Mutating a minibinder against a DUF86 domain-containing protein

The target is a DUF86 domain-containing protein from Chromatiaceae, possibly one domain of it: MTLRHQVLAEALRALDQAATRLDTSWRGLADLFPLAVEQLANLAPLELERLDALAVRYARCQDLLAPAMRALARAQLEPKADSGFLALHALMEKQGIVTSTADWERQRGLRNAVGHEYPDPSTIVDLLNGIHAETAAVLMIVERLRVAASQCCNRPGDGND

The starting binder has 72 residues: SESDKEEIKAVKLFEEFIKRLREAKSKEERKRIIRKYQRKVKKLIKKAERKKNKELYEALLSVLDYMNAIFD

In silico complex, binder last:
Amino acid sequence: MTLRHQVLAEALRALDQAATRLDTSWRGLADLFPLAVEQLANLAPLELERLDALAVRYARCQDLLAPAMRALARAQLEPKADSGFLALHALMEKQGIVTSTADWERQRGLRNAVGHEYPDPSTIVDLLNGIHAETAAVLMIVERLRVAASQCCNRPGDGND
Amino acid sequence: SESDKEEIKAVKLFEEFIKRLREAKSKEERKRIIRKYQRKVKKLIKKAERKKNKELYEALLSVLDYMNAIFD
Repeated sequence: MTLRHQVLAEALRALDQAATRLDTSWRGLADLFPLAVEQLANLAPLELERLDALAVRYARCQDLLAPAMRALARAQLEPKADSGFLALHALMEKQGIVTSTADWERQRGLRNAVGHEYPDPSTIVDLLNGIHAETAAVLMIVERLRVAASQCCNRPGDGND
Repeated sequence: SESDKEEIKAVKLFEEFIKRLREAKSKEERKRIIRKYQRKVKKLIKKAERKKNKELYEALLSVLDYMNAIFD
């Protein structure tokens, strides 16, 4: 296995672990969403901790997407693999891994908002609703990366297909 | 071959890095581990450049970029 393929395998392993944890939070909180401001005020501390976990897990998964995408592009020997973020996004869109620039920008915007303190409860509710609504799309990006990696980088050349 | 031995060394270094990273118990320990292994990879990059092993050189640059990307 080449070093590039080893890096890709590890990037995907880390991403898959983060995606599994995100998926668990996402499914476990489905009954609470969409949130209203009134509901947030009345949640038990444990429920608030679960919502915090969703946001943290979303951010972690998001942070691992670009490293995995770049590792894939490098394993594919793409000349633009070392280029800036816009070029990497265009390459992933061309491969069908990400479907829309607008969707990607919105999903990253939600990530960038995680961890800030917001005095207005409606801002917190909007962020959490956005995260929950976009999580399915983010998980699909993870799955498409996994599929693309399996197609690009067949089993090591020992003949086990 | 000589080039195969150097790649095996790089592969083992990366495996060791990942193992230690998974065992880290704080963000500060994680950052310390990443910095330590970045230095080790930089030494391997210089060696690959000296020996004109272009393929390993570029693969090691990819490793360093990955380490930079996951630093946080």

The site is mostly helical. One target stretch presents L3, R4, Q6, V7, E10 and A11, and another runs from R60 through P67 to R74, mixing nonpolar patches with charged side chains. The binder meets them mainly with helix 1, which carries F14, I18 and R22, and helix 3, which carries A59, S62, D65 and Y66. All structures here are computed, and every statement about binding comes from a prediction, with nothing measured.

The first variant makes Y66→F in binder helix 3, and predicted affinity rises. The tyrosine lay against target V7, A11 and P67, whereas the phenylalanine rests on E10 and A11. Binder F14 also reaches target L3. Removing the hydroxyl plausibly suits a largely nonpolar spot while preserving the ring. F66 is carried forward.

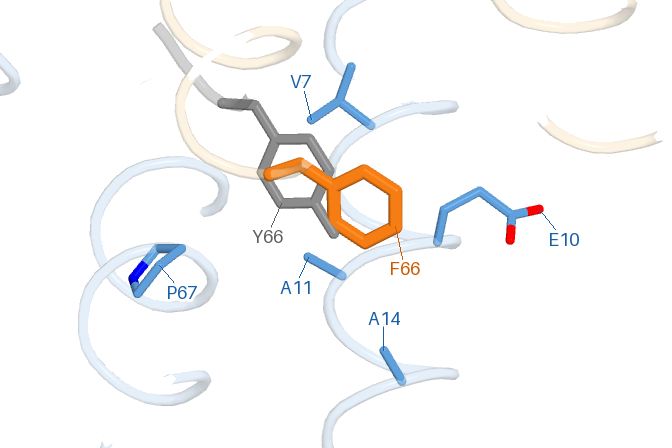
Y66→F near target V7, E10, A11 and P67, with the old side chain gray, the new one orange and target residues blue. These views use one predicted model apiece and draw its polar contacts as dashes; only those that persist from model to model count as bonds in the text.

Next come E15→Q in helix 1 and D65→E in helix 3, and the variant is predicted to bind better. Position 15 loses its hydrogen bond to target Q6. The longer E65 retains the aspartate's salt bridges to target R70 and R74 and also leans on P67. That extra reach may help, although the two mutations cannot be judged separately. Both are kept.

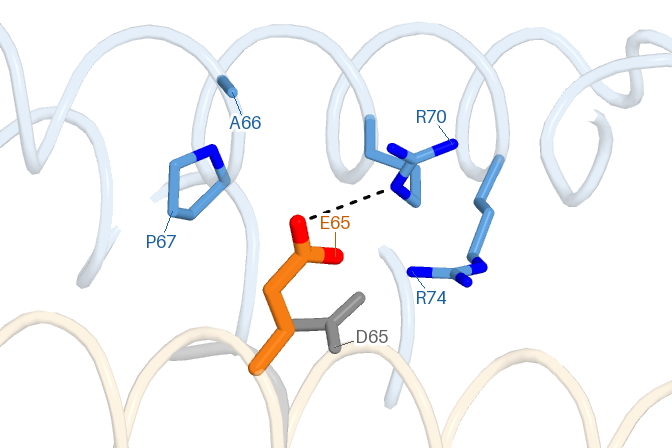
D65→E beside target P67, R70 and R74.

With E7→D in helix 1 and L56→V in helix 3, predicted affinity falls. Binder E7 grazed target T2 and L3, and L56 grazed L3. The aspartate now only brushes L3, and the valine has no lasting contact. Shorter side chains may cover this edge less well, but such faint contacts explain little. Neither mutation is retained.

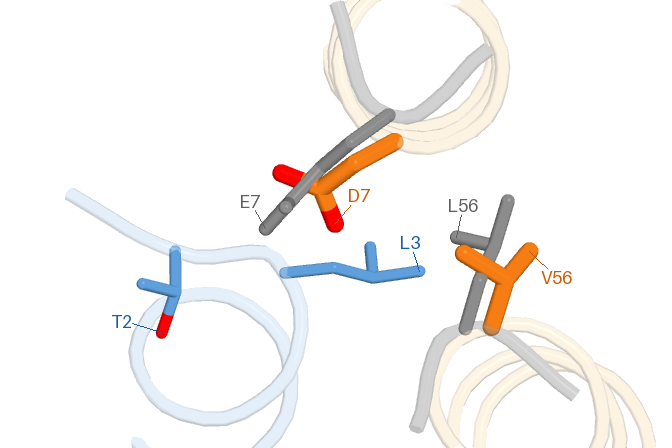
E7→D and L56→V near target T2 and L3.

Combining E55→A and E65→D in helix 3 leaves predicted affinity about level. Position 55 gives up its salt bridge to target R4, while D65 still pairs with R74 but lets go of R70 and P67. Binder A59 gains contact with R4. The lost charge pairs appear either dispensable or compensated, and the best design so far is unchanged.

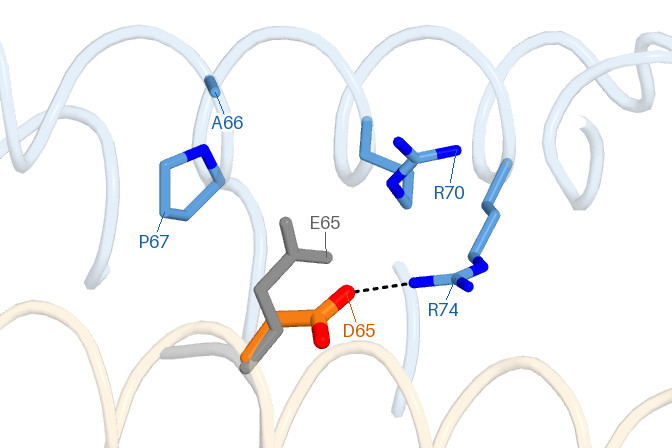
E65→D beside target P67, R70 and R74.

The helix 3 pair E58→G and F71→Y ranks better. Binder E58 pressed against target D82, bringing like charges together. Glycine removes that encounter and preserves the backbone hydrogen bond to target R74, while binder A59 settles against R4. Position 71 has no persistent target contact with either ring. Relief of repulsion is a reasonable explanation, though an indirect effect of Y71 is possible. Both carry forward.

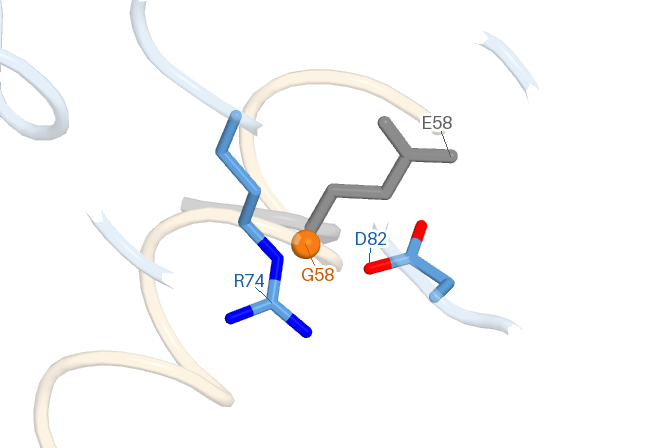
E58→G near target R74 and D82.

At the same position, G58→Y alone gives a poorer predicted binder. The ring contacts target D82, but the backbone hydrogen bond to R74 disappears, along with the contact between binder A59 and target R4. Even an uncharged side chain here seems able to disturb how helix 3 sits. Glycine stays.

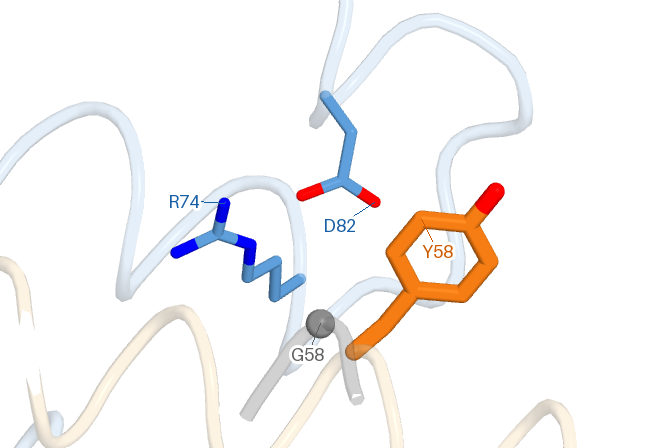
G58→Y near target R74 and D82.

When G58→N is paired with E65→F, predicted affinity decreases sharply. N58 hydrogen-bonds to target D82 in place of the backbone bond to R74. F65 lies on target A66 and P67 but cannot replace the glutamate's salt bridge to R70. Binder S62 loses its hydrogen bond to R74 as well. Either mutation could be responsible for unsettling this polar network, and both are dropped.

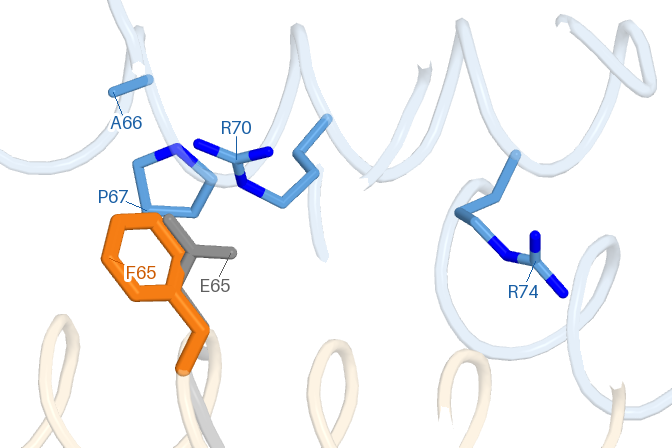
E65→F among target A66, P67, R70 and R74.

The single mutation F66→M ranks far worse. Methionine touches target E10 and A11 just as phenylalanine did, though binder V63 loses contact with target V7. The similar contacts hardly explain so large a drop. A rigid, flat ring may fill this space better than a flexible chain, which would also fit the preference for phenylalanine if tyrosine's drawback is its hydroxyl. F66 remains.

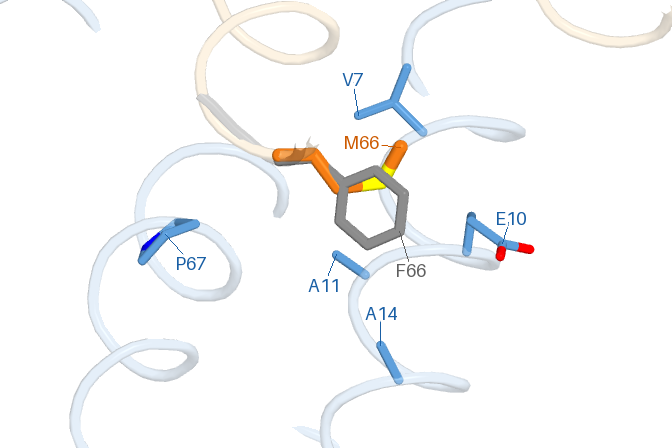
F66→M near target V7, E10, A11 and P67.

E7→Y in helix 1, together with D72→N at the binder's tail, makes little difference to predicted affinity. Y7 preserves the hydrogen bond to the backbone of target L3 and adds packing against that residue. Position 72 only skims target R60 in either form. Elsewhere, binder E55 loses its salt bridge to target R4 and G58 its bond to R74, so gains and losses may cancel. The variant is not adopted.

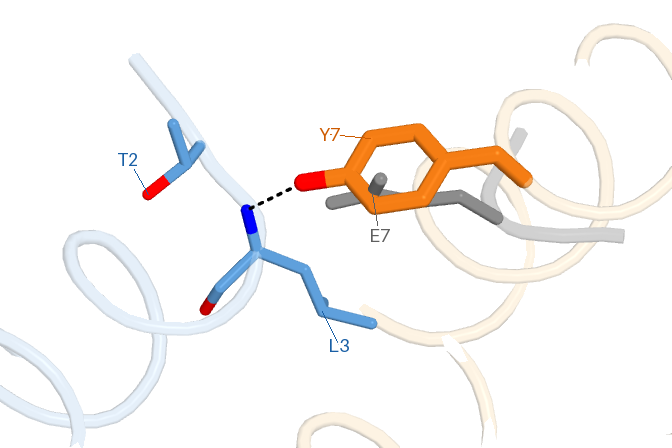
E7→Y beside target T2 and L3.

After A10→I in binder helix 1, predicted affinity falls steeply. The alanine scarcely reached target L3, and the isoleucine sits against it. However, binder F14 loses L3, A59 loses target R4, and G58 loses its bond to R74. The bulkier, branched side chain probably displaces packing that was already favorable, so A10 is retained.

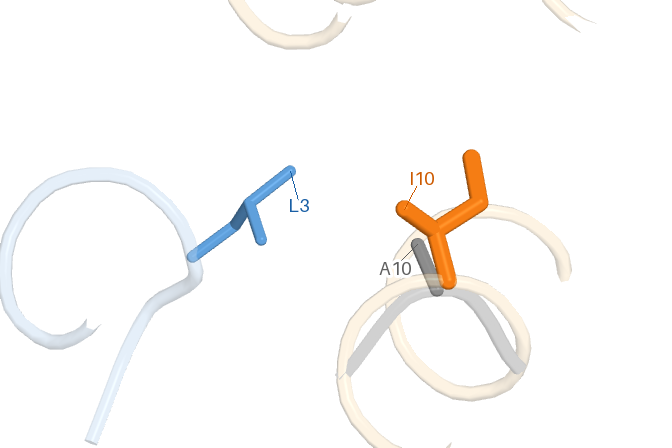
A10→I beside target L3.

A variant with A69→K in helix 3 and D72→E at the tail is predicted to bind much worse. K69 still touches target P67, as the alanine did, and adds a backbone hydrogen bond to R60, while E72 loses the aspartate's faint contact with R60. Binder I70 gains contact with target A11, R60 and L64. These additions do not account for the decline, although a lysine may be unwelcome on this arginine-rich surface. Both mutations are discarded.

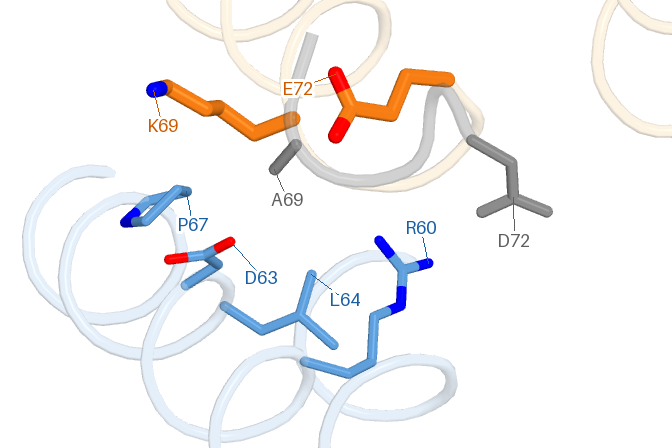
A69→K and D72→E near target R60, D63, L64 and P67.

I18→E in helix 1 with E65→S in helix 3 also lowers predicted affinity greatly. Where isoleucine rested on target E10, the new glutamate puts one negative charge next to another. S65 loses the salt bridge to target R70 and hardly reaches P67. Hydrogen bonds from binder Q15 to target Q6 and from S62 to R74 vanish too. Both mutations look electrostatically unfavorable, their shares are unknown, and neither is kept.

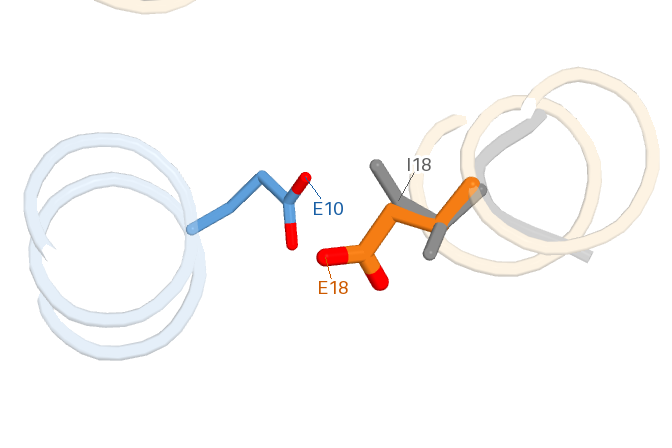
I18→E beside target E10.

With I70→L in helix 3 and D72→N at the tail, predicted affinity increases. Position 70 shifts its light contacts from target R60 and L64 to A14 and L64, and position 72 shifts from R60 to D63. These marginal contacts offer no clear explanation. D72→N appeared earlier without a gain, which hints at a role for leucine, but it had a different partner then. Both join the best design so far.

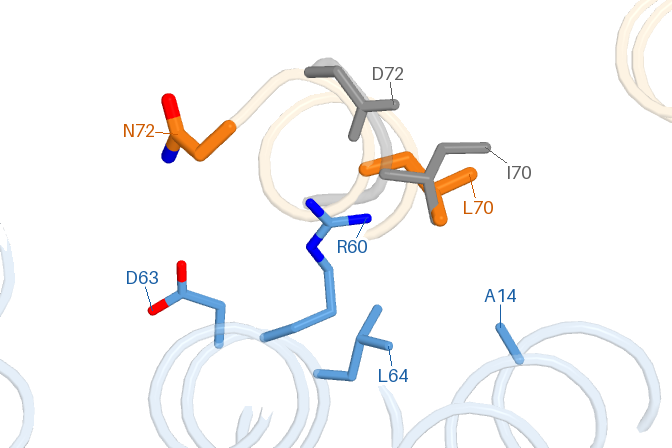
I70→L and D72→N near target A14, R60, D63 and L64.

Making S62→T and V63→A in helix 3 yields a better predicted binder. Threonine preserves the serine's hydrogen bond to target R74 and, with an extra methyl group, also packs against R70 and A71. A63 largely gives up the valine's contacts with target L3 and V7, while binder L56 comes to rest on L3. Adding a little bulk at one position and removing it at the next may let the helix seat more closely. The pair is carried forward.

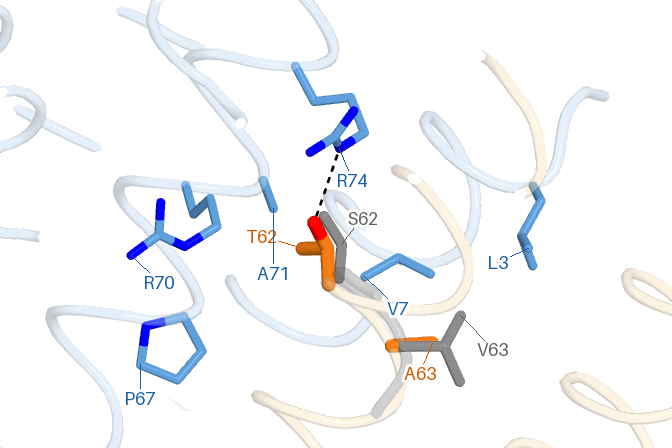
S62→T and V63→A near target L3, V7, R70, A71 and R74.

The combination of E7→T and G58→E ranks worse. T7 loses the glutamate's contact with target T2 and its hydrogen bond to the L3 backbone. E58 forms a salt bridge with target R74 but again brings a negative charge close to D82. The result fits the earlier preference for glycine, though the losses at position 7 could also explain it. E7 and G58 stay.

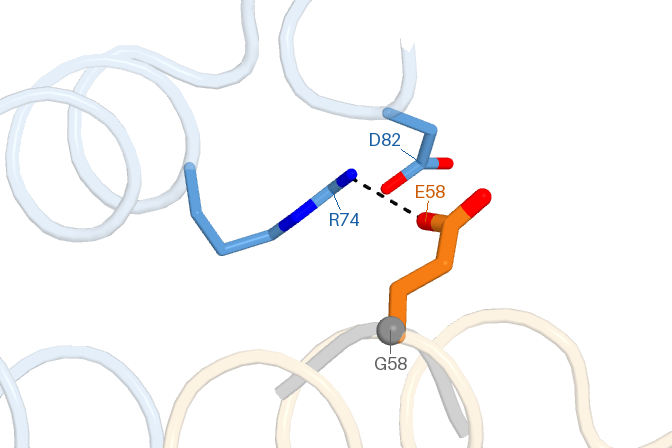
G58→E near target R74 and D82.

A59→F with T62→Y, both in helix 3, ranks far worse. Binder A59 had nestled against target L3 and R4, and T62 against R70, A71 and R74. The variant cannot be placed on the target reliably, so its new contacts are unknown. Two large rings may simply not fit where small residues sat, and the pair is rejected.

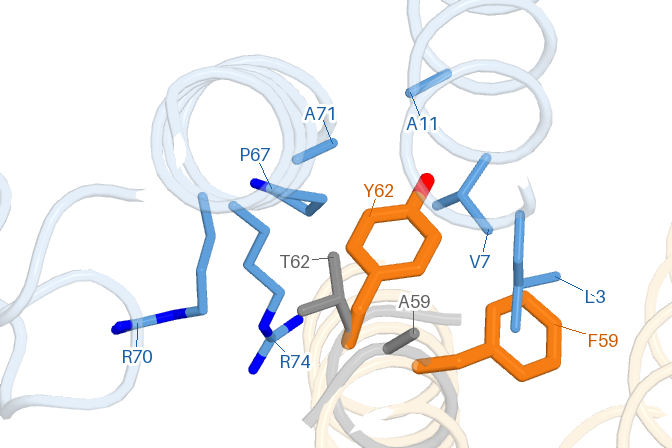
A59→F and T62→Y, shown with target L3, V7, R70, A71 and R74.

For I18→Y in helix 1 and A59→W in helix 3, predicted affinity decreases markedly. Y18 touches target Q6 as well as E10, and W59 spreads beyond L3 and R4 to V7, A71, R74 and A75. Meanwhile binder F14 loses target E10, Q15 loses Q6, and L56 loses L3. The larger residues seem to gain contacts at their neighbors' expense. Both variants with a ring at 59 fare badly, though neither tests it alone. These mutations are left out.

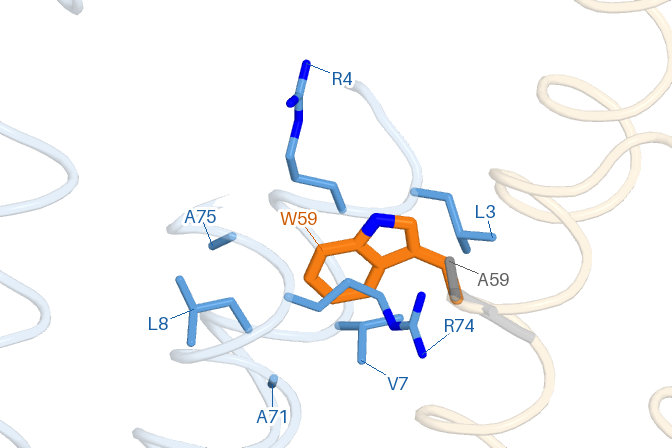
A59→W among target L3, R4, V7, A71, R74 and A75.

The best design overall is the one reached with S62→T and V63→A, and it also carries E15→Q, E58→G, D65→E, Y66→F, I70→L, F71→Y and D72→N. It is predicted to bind far better than the starting design, with a confidently modelled interface. Its sequence is: SESDKEEIKAVKLFQEFIKRLREAKSKEERKRIIRKYQRKVKKLIKKAERKKNKELYGALLTALEFMNALYN

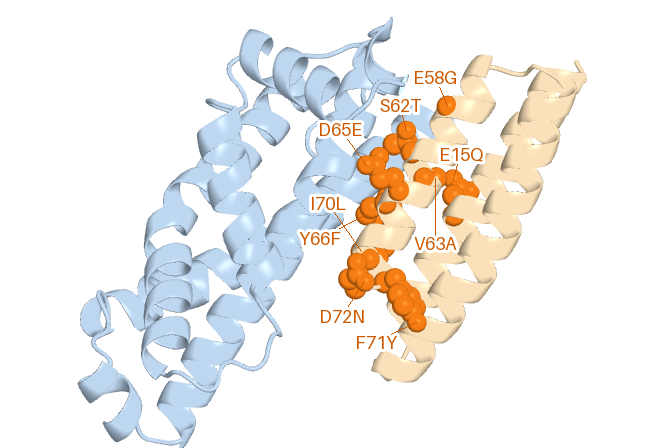
The whole final complex, with the target pale blue, the binder pale orange and side chains that differ from the start as orange spheres.

The predictions favor a binder that covers the target's L3 to A14 stretch with closely fitted nonpolar side chains. Binder V11, F14, L56, A59 and L60 gather around target L3, and I18 rests on target E10, which also forms a salt bridge with binder R22. The clearest preference is for phenylalanine at binder position 66, against target E10, A11, A14 and L64, where it outranks both tyrosine and methionine.

Along target R70 and R74, the favored designs have an acidic residue at binder position 65 and a small hydroxyl-bearing one at 62, ending with glutamate and threonine. They also keep position 7 able to hydrogen-bond to the target's L3 backbone. Glycine is preferred at binder position 58 and alanine at 10, and, on the evidence of paired mutations, alanine at 59, 63 and 69. The predictions argue against new acidic side chains beside target E10 or D82, against removing the charge at 65, and against added bulk at 10, 58 or 59, where extra contacts come at the cost of the surrounding fit.